# Mutating a minibinder against a DUF3253 domain-containing protein

The binder covers a patch of helices and loops on a DUF3253 domain-containing protein from Cyclobacteriaceae, where valine, leucine and phenylalanine side chains lie among acidic ones. All structures and effects described here come from computation, not from experiment.

Target sequence: MSVEVLRTAIMDFCRRRKKKTFCPSEVVRQLFPQDWELFMPDIREEMMQMYREGLIELTQKGNPIDPNQNPGGPVRISGLAKPK

Starting binder, 94 residues: MSREEEFDRELEEFMKEGRRSIEEFLRKRKGRKGLSEEDKKEVKRILNELHEKAMRIFRKFAGSLDPEAAEMRAYRALLDIVGYLHFMRERQFQ

Folding the sequences together gives this model.
Amino acid sequence: MSVEVLRTAIMDFCRRRKKKTFCPSEVVRQLFPQDWELFMPDIREEMMQMYREGLIELTQKGNPIDPNQNPGGPVRISGLAKPK
Amino acid sequence: MSREEEFDRELEEFMKEGRRSIEEFLRKRKGRKGLSEEDKKEVKRILNELHEKAMRIFRKFAGSLDPEAAEMRAYRALLDIVGYLHFMRERQFQ
């Protein structure tokens, strides 16, 4: 079951952070401060879906992530540099 | 009543309905401290339903108001409901 609020929250973070990157944990810590760890799998799944859809950029250690594989370890989210 | 005042009223009614949904959820889980995986499924269901309702309100008014501001207001109303869940859980054992 998808969680529509997570997609909306990611996009809101992108808008507020402009060109700054952020960690997916920041999104779930804002939404679910008491249970954010429980929702980490959900936010990571949503961010990968959005990345594959071309809605956001994902990097790890400054490098783009392979959209067909799940990243091992921390990642950074940002909005698209230039919308088309 | 202006369109903005109508929008505000509909968001207020939406938030009241959302808070009642949160209260019902908390009542059914019988005051357990942490969220189980089953609780997580129910929270996700509730939030998806509320998100859909917030978007319907936004769409109803999008042609009459500044669409970016209206979307932000609808999202903030939804966040208020999410915040209510956590506020009520902190008070549940007092």
């Amino acid at each position: 079951m998808s969680v529509e609020v997570l997609r909306t929250a990611i996009m809101d973070f992108c808008r507020r952070r402009k060109k700054k990157t952020f960690c997916p944990s920041e999104v779930v810590r804002q939404l679910f401060p008491q249970d954010w760890e429980l929702f980490m799998p959900d936010i990571r799944e949503e961010m990968m879906q959005m990345y594959r859809e071309g809605l956001i950029e994902l990097t790890q250690k400054g490098n783009p992530i392979d959209p067909n594989q799940n990243p091992g370890g921390p990642v950074r989210i940002s909005g698209l540099a230039k919308p088309k | 009543m202006s369109r903005e005042e109508e929008f505000d009223r509909e968001l207020e009614e939406f938030m009241k309905e959302g808070r009642r949904s949160i209260e019902e959820f908390l009542r059914k889980r019988k005051g357990r401290k942490g969220l189980s995986e089953e609780d997580k499924k129910e929270v996700k269901r509730i939030l998806n339903e509320l998100h859909e309702k917030a978007m319907r309100i936004f769409r109803k008014f999008a042609g009459s108001l500044d669409p970016e501001a209206a979307e932000m207001r609808a999202y903030r109303a939804l966040l208020d409901i999410v915040g209510y869940l956590h506020f009520m859980r902190e008070r549940q054992f007092q």

The binder faces the target mainly with helices 2 and 3. Each step mutates the parent sequence, meaning the best binder so far.

Step 1. With the starting binder as the baseline, N48E/H86D/R89L/Q92F sharply lowers predicted affinity. No reliable pose emerges, so only the old contacts can guide us. The binder's Asn48 hydrogen-bonds to the backbone of target Ser2 and Glu4, His86 rests on target Pro33, and Arg89 forms a salt bridge with target Asp35. Removing that bridge while adding two acids near an acidic surface is plausibly costly.

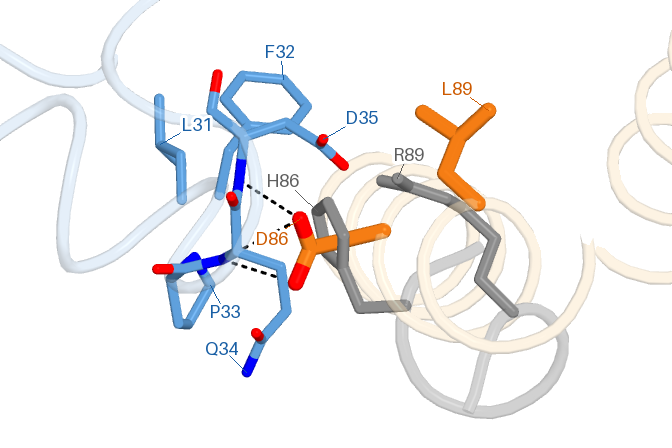
H86D and R89L beside target Pro33, Gln34 and Asp35, with old side chains gray, new ones orange and target residues blue. Throughout, dashed lines are the polar contacts of just the one model drawn; the text follows the consensus of the predictions, so the two can differ.

Step 2. Variant K44L/H51N/I57K/H86S is predicted to be affinity-enhancing and becomes the parent sequence. In helix 2, Leu44 gives up lysine's salt bridge to target Asp42 but packs against that residue, Leu6 and Phe39, a largely nonpolar site that should suit leucine. The binder's Asn51 hydrogen-bonds to the backbone of target Val3, and its Ser86 adds a backbone hydrogen bond to target Gln34. Position 57 makes no lasting contact. The credit cannot be assigned to any one mutation.

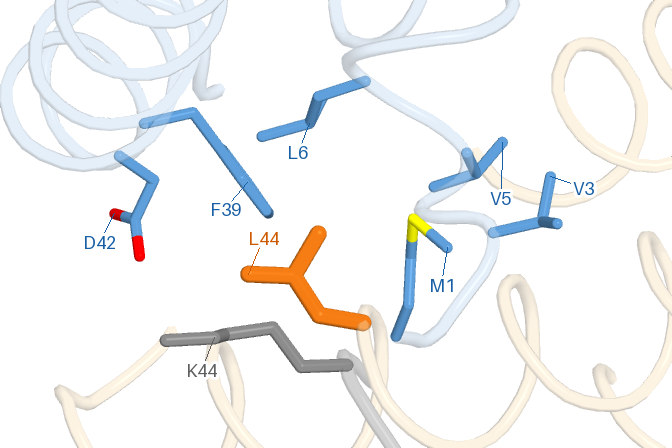
K44L among target Met1, Leu6, Phe39 and Asp42.

Step 3. The E52R/E90K variant's computed affinity is maintained, so the parent sequence stays. Arg52 in helix 2 forms a salt bridge with target Glu4, where glutamate had no stable partner. Position 90 only grazes target Gln34, before and after. An attractive new contact does not guarantee a better variant overall.

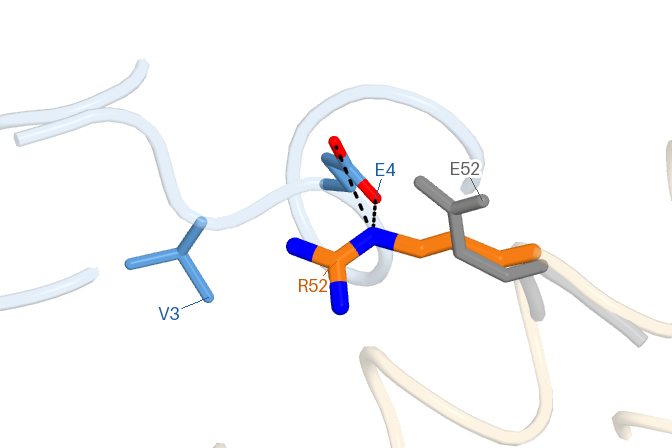
E52R beside target Val3 and Glu4.

Step 4. Relative to the parent sequence, K40F/L44I/L78I/L79W greatly lowers modelled affinity, and the binder cannot be placed with confidence. The parent's Lys40 hydrogen-bonds to the backbone of target Leu38 and pairs with target Asp42. Phenylalanine can do neither, which may explain the loss, although the bulky tryptophan or either isoleucine could contribute.

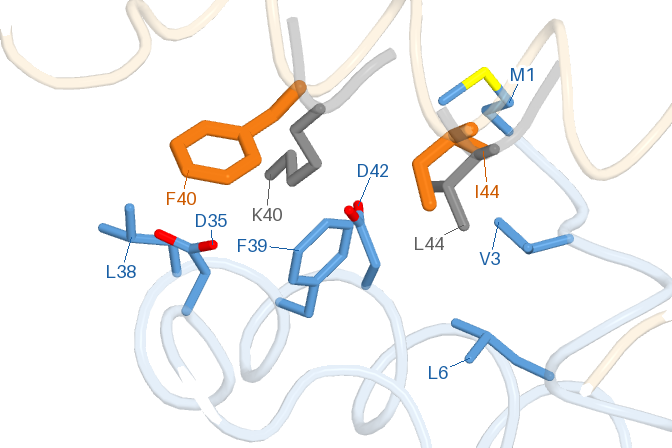
L44I and K40F near target Leu38, Phe39 and Asp42.

Step 5. Variant N51H/P67A is predicted to be affinity-preserving and is not carried forward. Restoring His51 exchanges a hydrogen bond to the backbone of target Val3 for one to target Thr8, plus packing on target Glu4. Binder position 67 has no steady partner. The two arrangements at position 51 seem about equally serviceable.

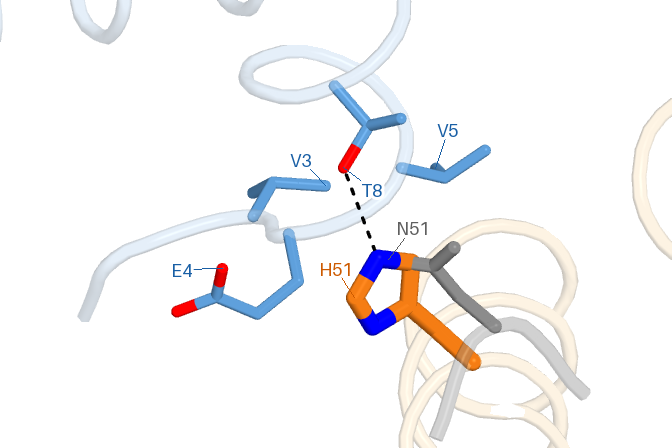
N51H with target Val3, Glu4 and Thr8.

Step 6. The L35Y/N48W/N51D/Y75R variant's expected affinity holds level, leaving the parent sequence in place. In the binder's loop, Tyr35 keeps the packing on target Asp35 and Phe39 and adds a backbone hydrogen bond to the former, while Arg75 bonds to target Thr8. These gains may offset the costs: Trp48 loses asparagine's hydrogen bonds, and Asp51 puts a negative charge beside target Glu4.

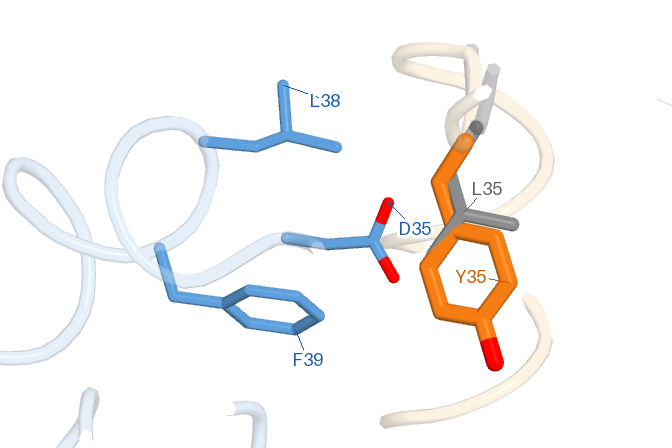
L35Y beside target Asp35, Leu38 and Phe39.

Step 7. Against the parent sequence, K40F/N48V/N51Y/V82N lowers predicted affinity by a wide margin. With no trustworthy pose, the reasons are conjecture. Three hydrogen-bonding residues of helix 2 are replaced together, and polar asparagine takes the place of Val82, which packs on the nonpolar target residues Leu31 and Phe32.

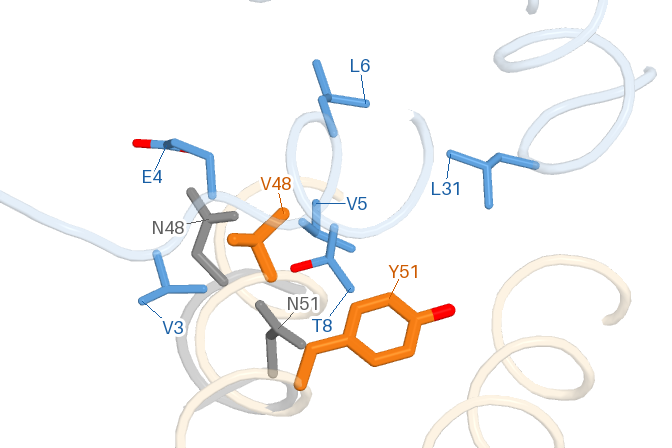
N51Y and N48V, overlaid on the earlier design's pose, near target Val3, Glu4 and Val5.

Step 8. Variant L35K/N48K/N51D/M72W is computed to be strongly affinity-lowering, and its pose is uncertain. It removes the leucine that lies on target Phe39 and the asparagine that bonds to target Glu4 and Val5. N51D also appears in the neutral step 6, so the lysines, the tryptophan at position 72 or the combination are likelier causes.

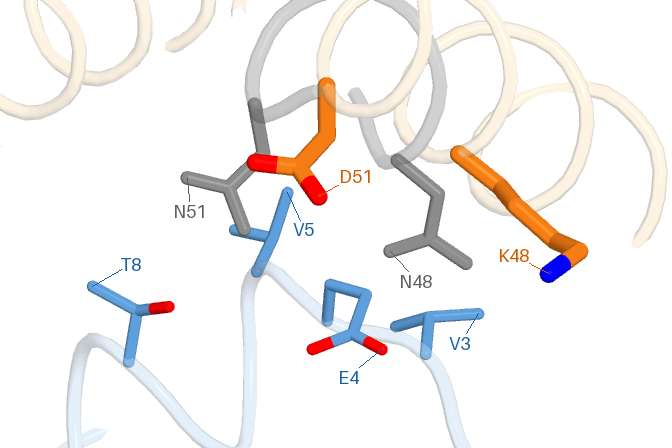
N51D and N48K near target Glu4, Val5 and Thr8.

Step 9. The E52R/Y75S variant's predicted affinity increases, making it the parent sequence. Arg52 again bridges to target Glu4. In helix 3, Tyr75 lay against target Thr8 and Asp12, whereas the small serine only brushes the surface, and the binder's Leu78 now reaches target Thr8. Comparison with step 3 suggests either that shrinking residue 75 helps or that E90K masked a benefit of Arg52.

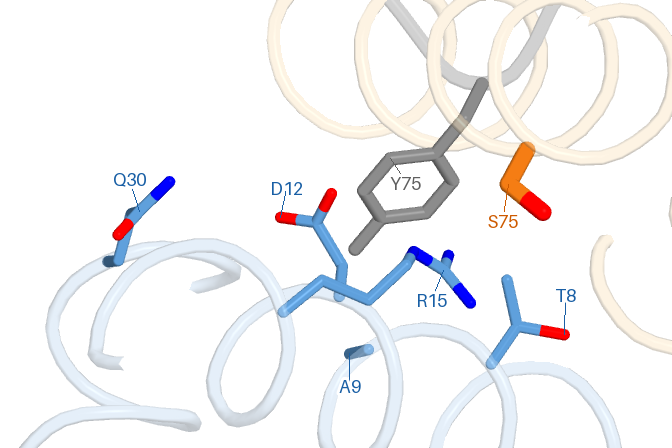
Y75S facing target Thr8, Asp12 and Arg15.

Step 10. With the new parent sequence as the baseline, L35T/E37R/L78I/E90Q keeps modelled affinity about the same and is set aside. Thr35 hydrogen-bonds to target Asp35 and packs on target Leu38 instead of Phe39, while Ile78 draws back from target Val5 and Thr8. The binder's Arg37 and Gln90 make little or no contact. Loop position 35 appears able to trade packing for a polar bond.

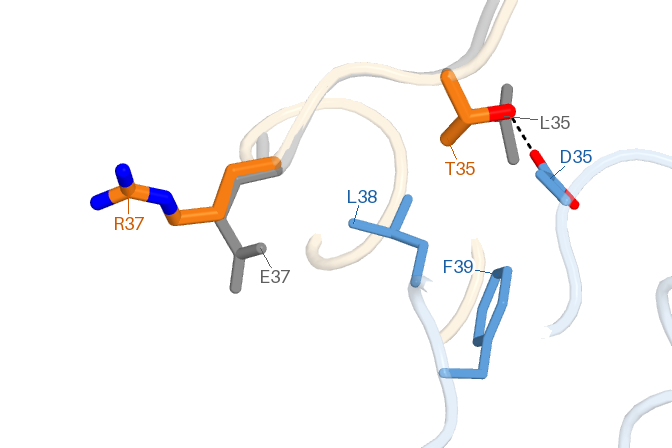
L35T and E37R near target Asp35, Leu38 and Phe39.

Step 11. Variant S36A/L47F/R52Y/L78N is predicted to be affinity-lowering. Tyr52 forfeits the salt bridge to target Glu4, and Asn78 loses leucine's packing on target Val5 and Thr8. Phe47, though larger than leucine, keeps target Val5 but loses Phe32. Binder position 36 remains peripheral, so the other three mutations are the more plausible causes.

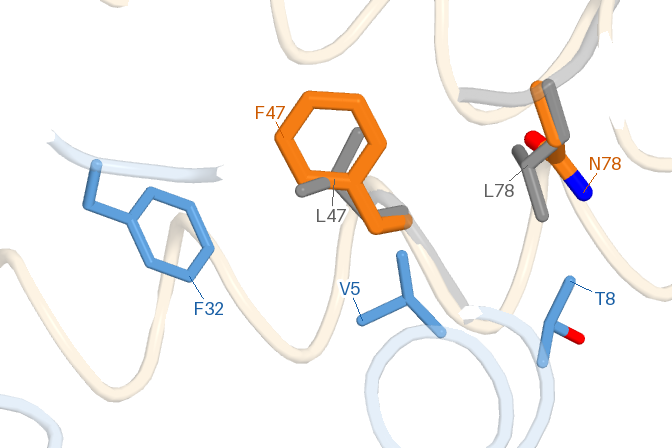
L47F and L78N with target Val5, Thr8 and Phe32.

Step 12. The K40Y/V82L variant's computed affinity decreases steeply. Tyr40 still packs on target Leu38 and Phe39, but its link to target Asp42 is a hydrogen bond instead of a salt bridge, and the bond to the Leu38 backbone is gone. Leu82 keeps valine's partners, although the binder's Leu85 loses target Phe32. Together with steps 4 and 7, this suggests that a ring substitutes poorly for Lys40, but crowding at position 82 remains possible.

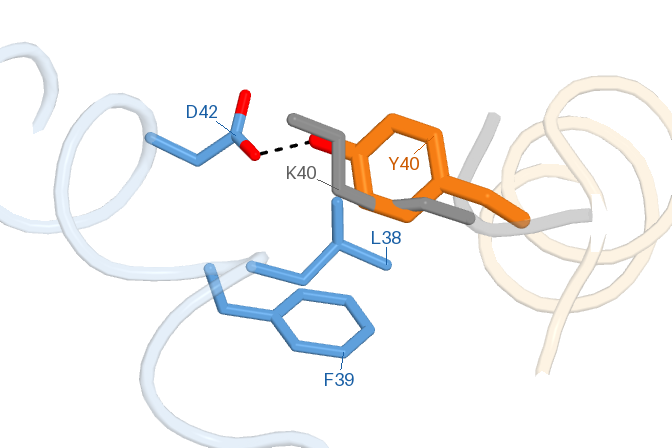
K40Y against target Leu38, Phe39 and Asp42.

Step 13. Compared with the parent sequence, L44Y/N51H/L79K/S86H greatly lowers expected affinity. The parent's Leu79 packs on target Ala9 and Asp12; lysine loses this and sits near the like charge of target Arg16. His86 lacks serine's hydrogen bonds to target Leu31 and Gln34. Tyr44 touches more target residues than leucine does, a reminder that more contact need not mean a better design.

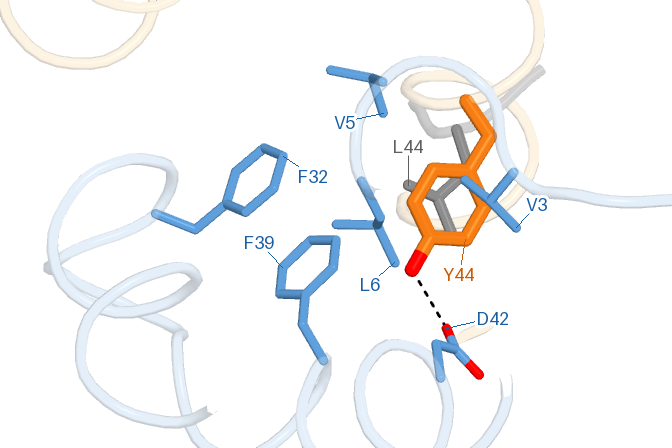
L44Y among target Val3, Val5, Leu6, Phe39 and Asp42.

Step 14. Variant L44M/L79H is modelled as strongly affinity-lowering. Met44 keeps target Phe39 but shifts from target Val3 and Asp42 to Val5 and Leu6. His79 leaves target Ala9 and Asp12 to hydrogen-bond with target Gln30. The fit of one or both leucines probably matters, but steps 4, 13 and 14 all change them together.

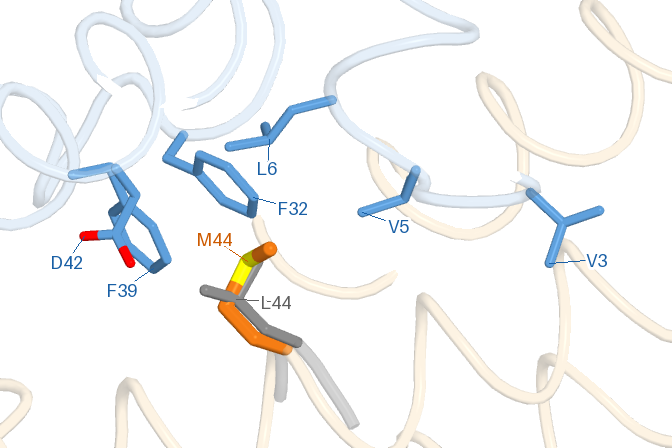
L44M beside target Val3, Val5, Leu6 and Phe39.

Step 15. The R27K/V43I/R52E/S75F variant's predicted affinity decreases. It roughly undoes step 9: Glu52 loses the salt bridge to target Glu4, and Phe75 returns a ring to target Thr8, Ala9 and Asp12. That reversal seems to outweigh any benefit from Ile43 reaching target Phe39. Position 27, in helix 1, stays out of the interface.

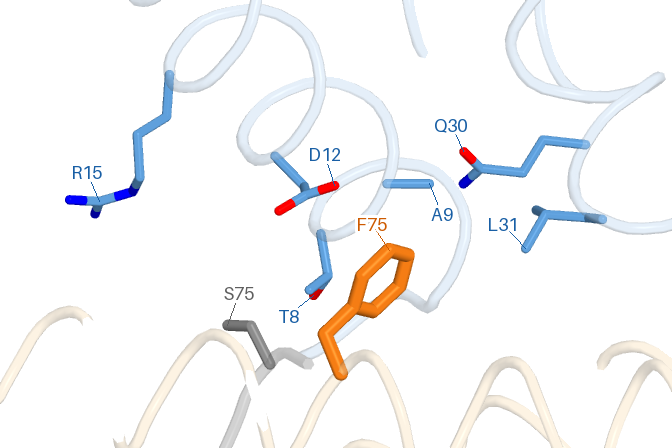
S75F facing target Thr8, Ala9 and Asp12.

Step 16. With the parent sequence as the baseline, V43I/R59E/L78I/F93Q raises predicted affinity and is adopted. Val43 only skimmed target Phe32, whereas isoleucine, one carbon larger, packs on target Phe39. Ile78 loosens its contact with target Val5 and Thr8, Gln93 just reaches target Gln34, and Glu59 has no stable partner. Ile43 offers the most visible explanation, though it is not tested alone.

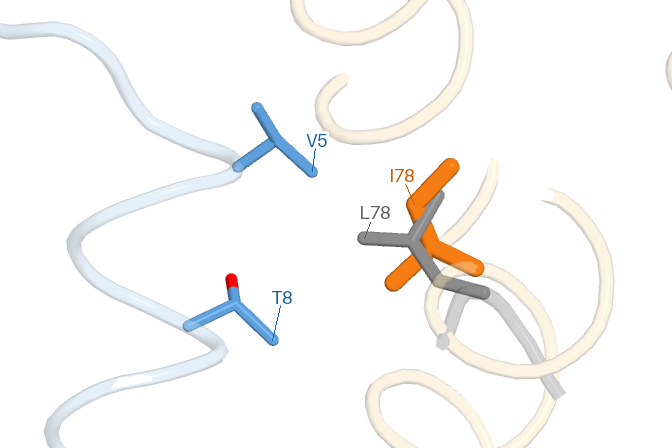
L78I beside target Val5 and Thr8.

The best design combines the mutations of steps 2, 9 and 16 and is predicted to bind far better than the start, with a confidently modelled interface.

Final binder: MSREEEFDRELEEFMKEGRRSIEEFLRKRKGRKGLSEEDKKEILRILNELNRKAMRKFEKFAGSLDPEAAEMRASRAILDIVGYLSFMRERQQQ

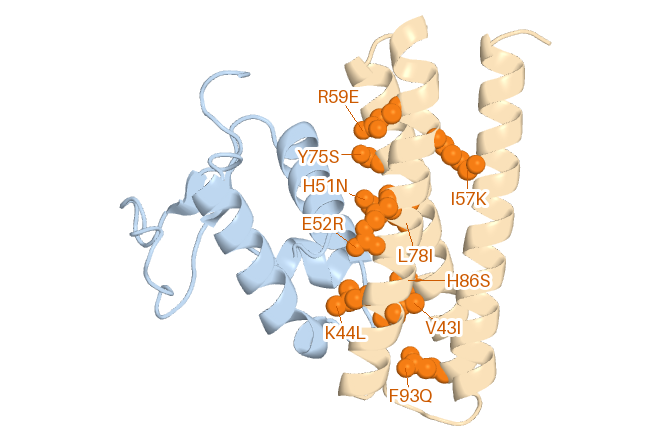
The final complex, with the target pale blue, the binder pale orange and side chains that differ from the start as orange spheres.

The predictions favor a binder with aliphatic packing bordered by complementary charges. Binder residues Leu35, Ile43 and Leu44 gather on target Phe39; binder Leu47, Val82 and Leu85 cover target Phe32; and binder Leu79 lies on target Thr8, Ala9 and Asp12. Around them, the binder's positive Lys40, Arg52 and Arg89 pair with target Asp42, Glu4 and Asp35, respectively. Compact polar residues at binder positions 48, 51 and 86 supply hydrogen bonds, and serine at 75 does well alongside Arg52.

Binder positions 35 and 51 allow some variety. The predictions disfavor variants with a ring at 40, replacements for both leucines at 44 and 79, polar residues at 78, 79 or 82, or the loss of the arginine salt bridges. Because every step changes several residues, each of these preferences is an inference from combinations.